Engineer: The target is a DUF1918 domain-containing protein from Micrococcaceae: MTTIAVPSTARVLDLGTLSAGTVVEARRKNEVHYRGCVEDTAPGLGVVWIRDDMAGHRAILHLDEYSIWQISA
The starting design is a 74-residue minibinder: SKNAKLEEMIKDVEKIMPKLQKLLKALENASDSGSDSDDSSGDIDRLKAEIKDVLDKLEEQYEELKEELEKQKQ

Here is the predicted structure of the unmutated complex.
């Protein structure tokens, strides 16, 4: 097994699989716009709330505009 | 910058709100069509309630972001 320690990301297709506190990236047009912890989701509506560590406010994102990627250490 | 991030967050909320409002109106129209209907009317009512709850949260966050942005400009 290679020992390269690279953070891996996996695209989240069902927001219902996200637990509060999960670290995610929100990407738009293949660019990361937000990174932070999941605070809440509305899976049936395609909405996720994440807390951006820099701003200290919740970013509210819709899957029509953003793809969500879970970061695993 | 923090101001640019706040402006982006505000724009994100502004994009989501009309999407959910449109969906809520569509569901309200569907409910009006289905009187004495099966279990699916209960699911529609639950989804309508979730949309209203999310819209309330969006409005609160929108106001907070605008207040924070104005505070940063002072």
């Amino acid at each position: 097994m290679t020992t390269i320690a690279v953070p891996s990301t996996a695209r989240v297709l069902d927001l219902g699989t996200l637990s509060a506190g999960t670290v995610v990236e929100a990407r738009r047009k293949n660019e990361v716009h937000y990174r932070g912890c999941v605070e809440d989701t509305a899976p049936g509506l395609g909405v996720v709330w994440i807390r951006d560590d820099m701003a200290g406010h919740r970013a509210i994102l819709h899957l029509d505009e953003y793809s969500i990627w879970q970061i695993s250490a | 910058s923090k101001n640019a991030k706040l402006e982006e967050m505000i724009k994100d909320v502004e994009k989501i709100m009309p999407k959910l409002q449109k969906l809520l109106k569509a569901l309200e129209n569907a409910s009006d069509s289905g009187s004495d209907s099966d279990d699916s009317s209960g699911d529609i009512d639950r989804l309508k309630a979730e949309i209203k709850d999310v819209l309330d949260k969006l409005e609160e966050q929108y106001e907070e972001l605008k207040e924070e942005l104005e505070k940063q400009k002072q």
How does it sit?

Analyst: The structures and outcomes here are all computed, with no measured affinities behind them. The binder lays two helices across the target's strands and loops. On helix 1, Met9 and Ile16 cover the target's Tyr34, Ala59, Ile60 and Leu61, while Asp12 hydrogen-bonds to target Tyr34 and Tyr66. Helix 2 runs from the target's Leu45 past Trp49 to Arg58 and His57.

Engineer: Is the Val13Met + Glu68Gln variant a stronger or weaker binder than the starting design?

Analyst: Neither; it is predicted to be about on par. Met13 rests against target Ile60, which valine only grazes, and Gln68 adds a hydrogen bond to target His57. The binder's Gln61 also switches its hydrogen bond from the target's Arg58 backbone to Trp49. These changes bring no net benefit, so the starting design stays.

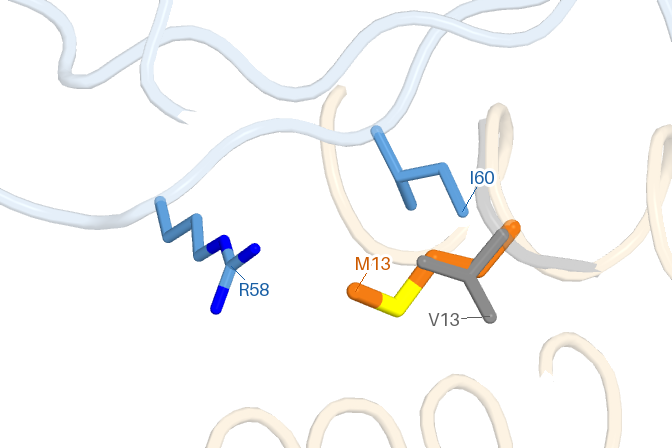
Val13Met near target Arg58 and Ile60, with the old side chain gray, the new one orange and target residues blue. In every panel, a dashed line is a polar contact in that particular model; some don't hold up in repeat predictions, and the text doesn't count them.

Engineer: Lys15Ala: keep or toss, binding-wise?

Analyst: Either, as predicted binding is about the same. Lys15 forms a salt bridge with target Glu65 but also lies near the positive target Arg28. Alanine removes both the attraction and the repulsion, which may cancel out. The mutation is not carried forward.

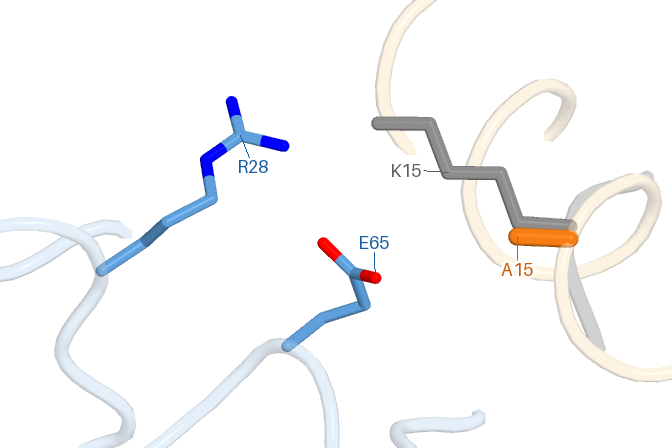
Lys15Ala with target Arg28 and Glu65.

Engineer: Would Glu50Phe + Glu68Tyr tighten or loosen the grip on the target?

Analyst: Loosen it greatly, by the prediction. The original glutamates on helix 2 lie against target Leu45 and His57, respectively. With both aromatic rings present, the binder cannot be placed reliably, so contacts cannot explain the loss or say which mutation causes it.

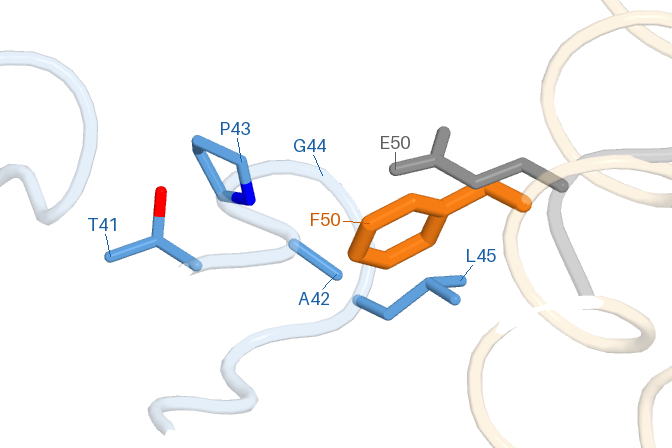
Glu50Phe, laid onto the earlier design's pose, with target Thr41, Ala42, Pro43, Gly44 and Leu45.

Engineer: Evaluate how Lys57Thr + Gln61Asp affects this binder.

Analyst: It is predicted to outperform the starting design and becomes the best design so far. Thr57 gives up lysine's salt bridge to target Asp40 but still touches target Trp49. Where Gln61 hydrogen-bonds to the backbone of target Arg58, Asp61 forms a salt bridge with its side chain and a hydrogen bond to target Trp49. The binder's Asp12 also gains contact with target Leu61. A short acid seems well suited between an arginine and an indole NH, though this variant cannot separate the mutations. Both are carried forward.

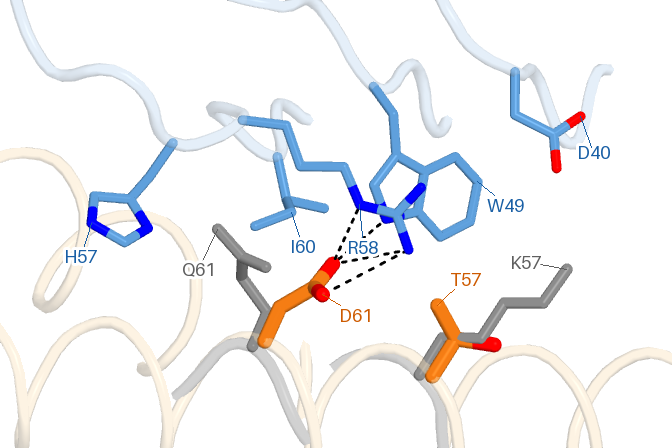
Lys57Thr + Gln61Asp with target Asp40, Trp49, His57, Arg58 and Ile60.

Engineer: Tell me whether adding Glu8Met + Ile16Val gains or loses affinity.

Analyst: Neither; predicted affinity is essentially unchanged, and the pair is left out. Met8 trades a salt bridge to target Arg28 and a hydrogen bond to target His33 for packing against that histidine. The smaller Val16 loses target Ile60 but still reaches its neighbors Leu61 and His62. A new salt bridge from binder Lys5 to target Asp52 may help offset the losses.

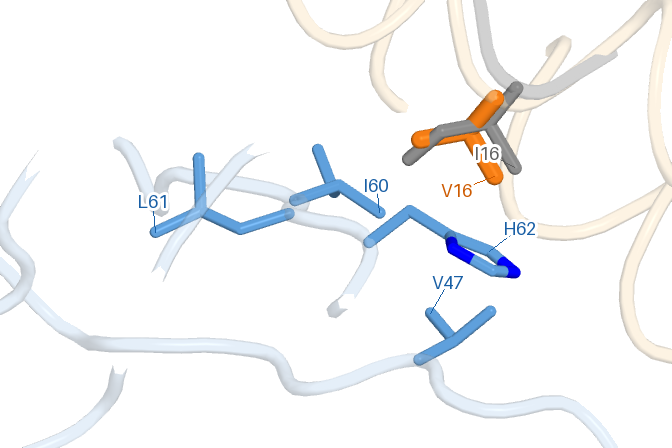
Ile16Val with target Val47, Ile60, Leu61 and His62.

Engineer: Does Glu8Asn + Asp12Lys sacrifice binding strength?

Analyst: Yes, predicted strength falls below the best design so far. Asn8 loses glutamate's hold on the target's Arg28, His33 and Tyr34. Lys12 pairs with target Glu65 and still hydrogen-bonds to target Tyr66, but no longer to Tyr34. Binder Lys5 also loses its bond to the target's His33 backbone. The polar network along helix 1 appears to fray, and either mutation could be responsible.

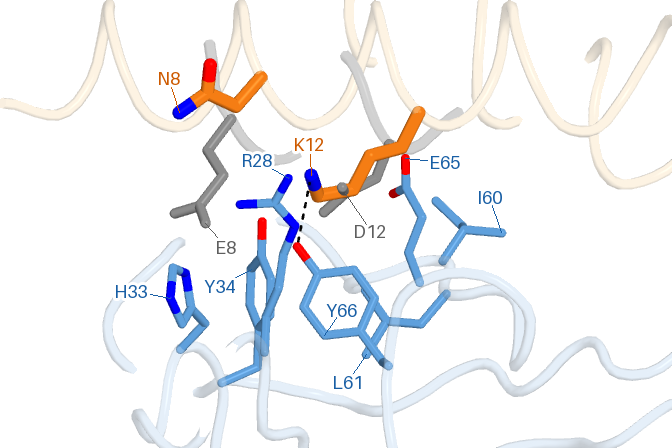
Glu8Asn + Asp12Lys with target Arg28, His33, Tyr34, Glu65 and Tyr66.

Engineer: Is the Asp56Ala variant stronger or weaker than the best design so far?

Analyst: Neither; it is modelled as about level and is not adopted. Position 56 is on helix 2, and neither side chain makes lasting contact with the target, which probably explains why the charge is dispensable.

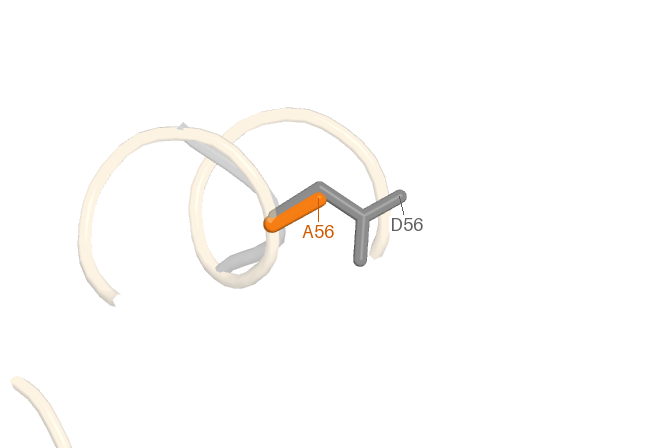
Asp56Ala, with no target residue close enough to be drawn.

Engineer: Leu20Glu + Glu50Ile: keep or toss?

Analyst: Toss; predicted binding worsens. Leu20 on helix 1 and Glu50 on helix 2 both meet target Leu45. Glu20 still touches it but puts a charge beside a hydrophobic side chain, while Ile50 hardly reaches it. Binder Asp12 also loses contact with target Leu61. Poorer nonpolar cover for target Leu45 is a plausible cause, with neither mutation isolated.

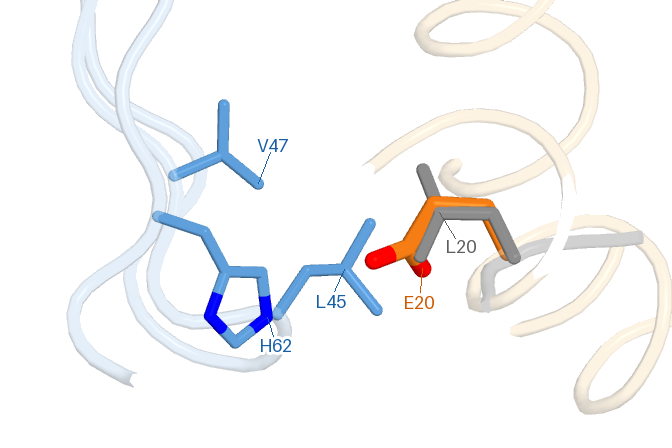
Leu20Glu with target Leu45, Val47 and His62.

Engineer: Would Ser41Glu tighten or loosen the grip?

Analyst: Neither, going by the prediction. Position 41 lies early in helix 2, where neither serine nor glutamate engages the target. The added charge apparently has no partner there, and serine stays.

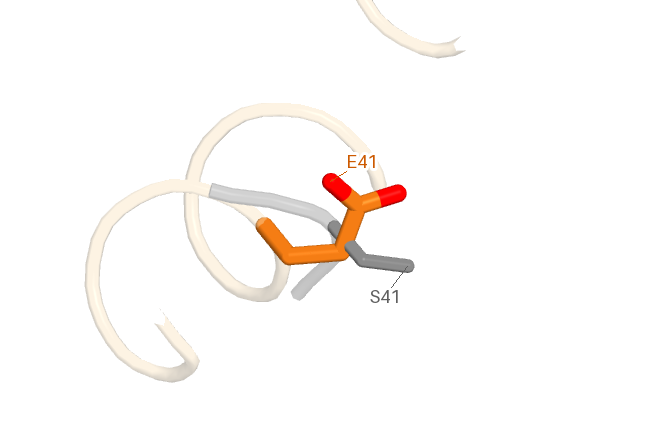
Ser41Glu, with no target residue near enough to show.

Engineer: Evaluate Asp61Tyr against the best design so far.

Analyst: It is expected to underperform by a wide margin. Tyrosine still lies against target Arg58 and Ile60, and bonds to the arginine's backbone, but the salt bridge and the hydrogen bond to target Trp49 are gone. On the other helix, Met9 loses target Arg58 and Ala59. This suggests that the ring both removes a useful charge and disturbs nearby packing.

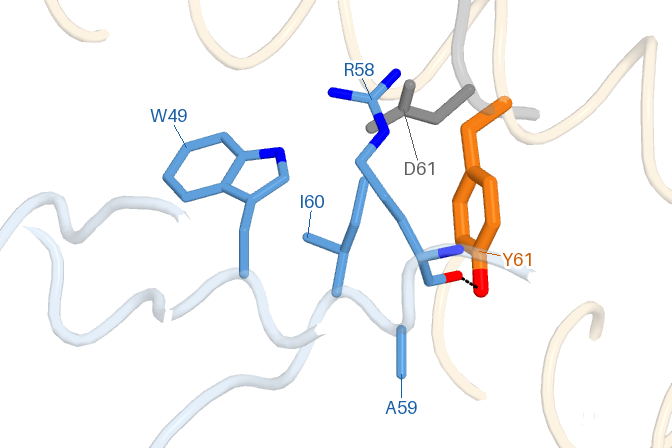
Asp61Tyr with target Trp49, Arg58, Ala59 and Ile60.

Engineer: Tell me whether the Asp61Trp variant gains or loses affinity.

Analyst: It loses a great deal of predicted affinity. Like tyrosine, tryptophan bonds to the backbone of target Arg58 while forfeiting the salt bridge and the bond to target Trp49. Binder Met9, Asp12 and Val13 all lose some packing too. A large aromatic surface seems a poor substitute for the small acid.

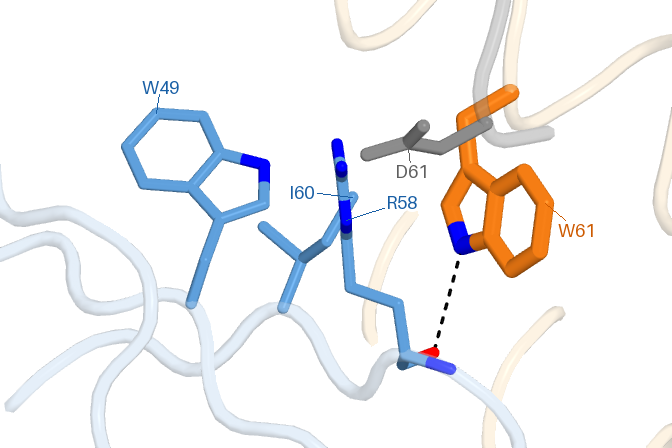
Asp61Trp with target Trp49, Arg58 and Ile60.

Engineer: Does Lys2Trp + Asp61Gln sacrifice binding strength?

Analyst: Yes, computed binding is weaker. Lys2, at the start of helix 1, only brushes target Met54, and tryptophan finds no stable contact. Gln61 keeps the hydrogen bond to target Trp49 but loses the salt bridge to target Arg58, and helix 1 loses some packing. That points again to the charge at position 61, although Trp2 may contribute.

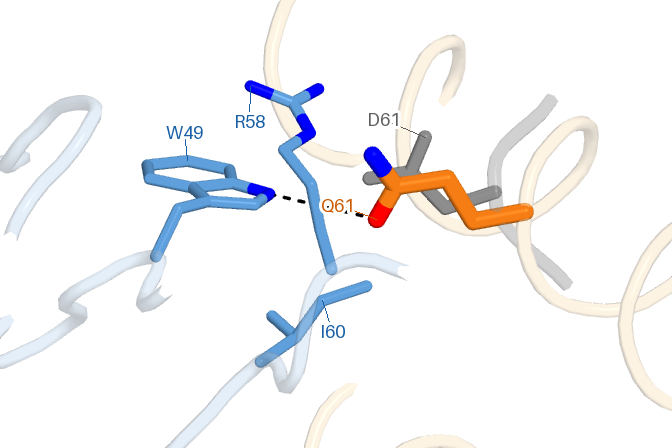
Asp61Gln with target Trp49, Arg58 and Ile60.

Engineer: Is the Lys19Arg + Leu65Pro variant a stronger or weaker binder?

Analyst: Far weaker than the best design so far, in the prediction. Arg19 preserves lysine's salt bridge to target Asp64. Pro65 loses leucine's contact with target His57, and binder Glu68 loses that histidine too. Proline lacks the backbone NH that a helix needs, so distortion of helix 2 is the likelier cause, though it is not isolated here.

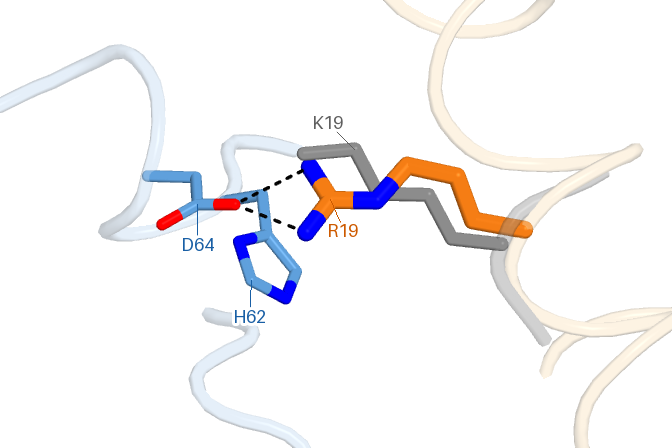
Lys19Arg with target His62 and Asp64.

Engineer: Asp12Tyr + Thr57Trp: keep or toss?

Analyst: Toss; predicted binding worsens sharply. Asp12 normally bonds to target Tyr34 and Tyr66, and Thr57 sits against target Trp49. The variant has no dependable bound arrangement, so its contacts are unknown. Crowding by large rings on both helices is only a guess.

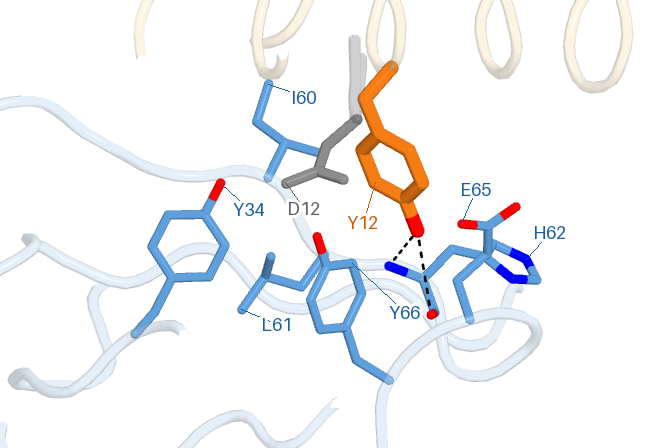
Asp12Tyr with target Tyr34, Ile60, Leu61, His62, Glu65 and Tyr66.

Engineer: Would Asp12Lys alone tighten or loosen the grip?

Analyst: It is predicted to loosen it. Lysine gains a salt bridge to target Glu65 and keeps the bond to target Tyr66, but drops the bond to target Tyr34 and brings positive charge near target Arg28. Binder Glu8 also loses its hydrogen bond to target His33. So this charge reversal hurts even without Glu8Asn, probably because an acid better suits tyrosine hydroxyls with an arginine nearby.

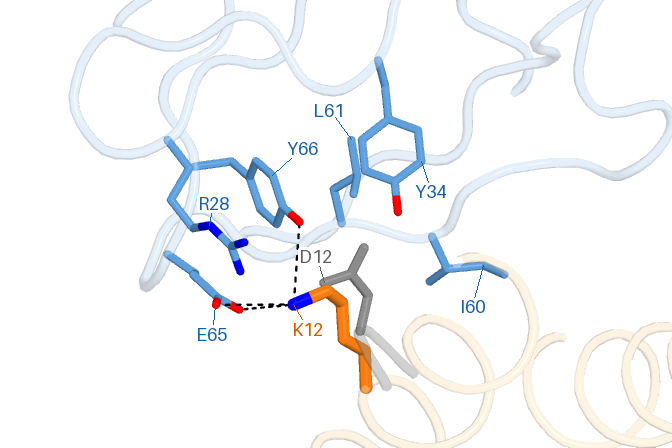
Asp12Lys with target Arg28, Tyr34, Ile60, Leu61, Glu65 and Tyr66.

Engineer: Evaluate how Asn3Ala affects this binder.

Analyst: It is predicted to outperform the best design so far and takes its place. Neither residue, near the start of helix 1, holds on to the target. Elsewhere, binder Asp61 picks up contact with target His57 as binder Glu68 loses it. The contacts do not clearly explain the gain; alanine's greater preference for helices may steady the binder.

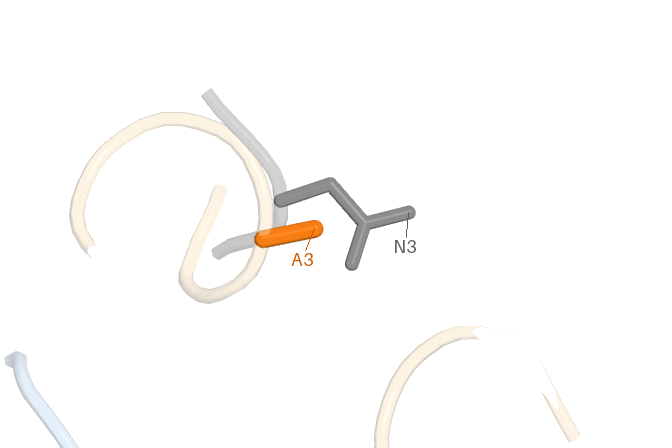
Asn3Ala, with no target residue close enough to appear.

Engineer: Tell me whether adding Val13Ile gains or loses affinity.

Analyst: It loses predicted affinity, so valine stays. Both side chains touch target Ile60, but with isoleucine, binder Asp61 loses its bond to target Trp49 and its contact with target His57, and binder Lys2 leaves target Ala55. Size alone is an unlikely reason, since methionine is tolerated in the earlier pair with Glu68Gln. Extra bulk on a stiff, branched side chain may shift how the helices sit.

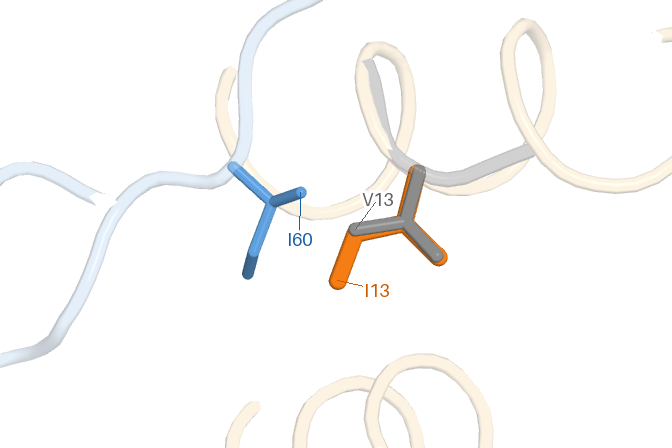
Val13Ile with target Ile60.

Engineer: Which design is best overall?

Analyst: The one carrying Asn3Ala + Lys57Thr + Gln61Asp, which has a confidently modelled interface and is predicted to bind far better than the start: SKAAKLEEMIKDVEKIMPKLQKLLKALENASDSGSDSDDSSGDIDRLKAEIKDVLDTLEEDYEELKEELEKQKQ

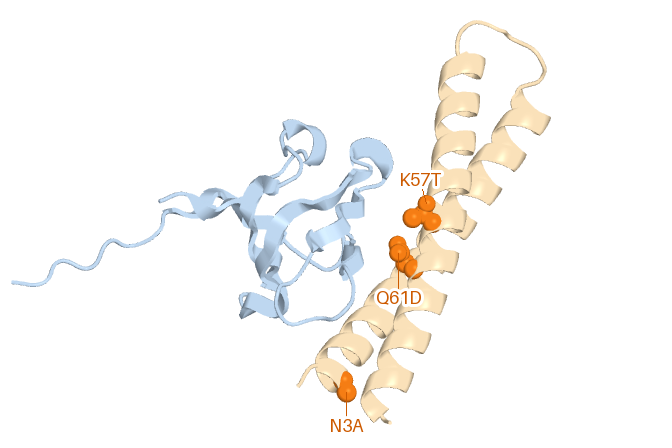
The whole final complex, with the target pale blue, the binder pale orange and the side chains that differ from the start as orange spheres.

Engineer: What does this target want from a binder?

Analyst: The predictions favor a small acid on each helix: Asp12 for the target's Tyr34 and Tyr66, and Asp61 for its Arg58 and Trp49. Around them, the binder's nonpolar Met9, Val13, Ile16 and Leu58 cover the target strand around Ile60. Binder Ile51, Val54 and Thr57 cover the target's Leu45 and Trp49 patch, Leu65 meets target His57, and a positive residue at 19 pairs with target Asp64. Alanine is favored at binder position 3, while 15, 41 and 56 tolerate the changes tried.

The predictions argue against aromatic rings at 61, lysine at 12 and isoleucine at 13. On the weaker evidence of paired mutations, they also discourage proline at 65, an acid at 20, and large rings at 12 and 57 or at 50 and 68.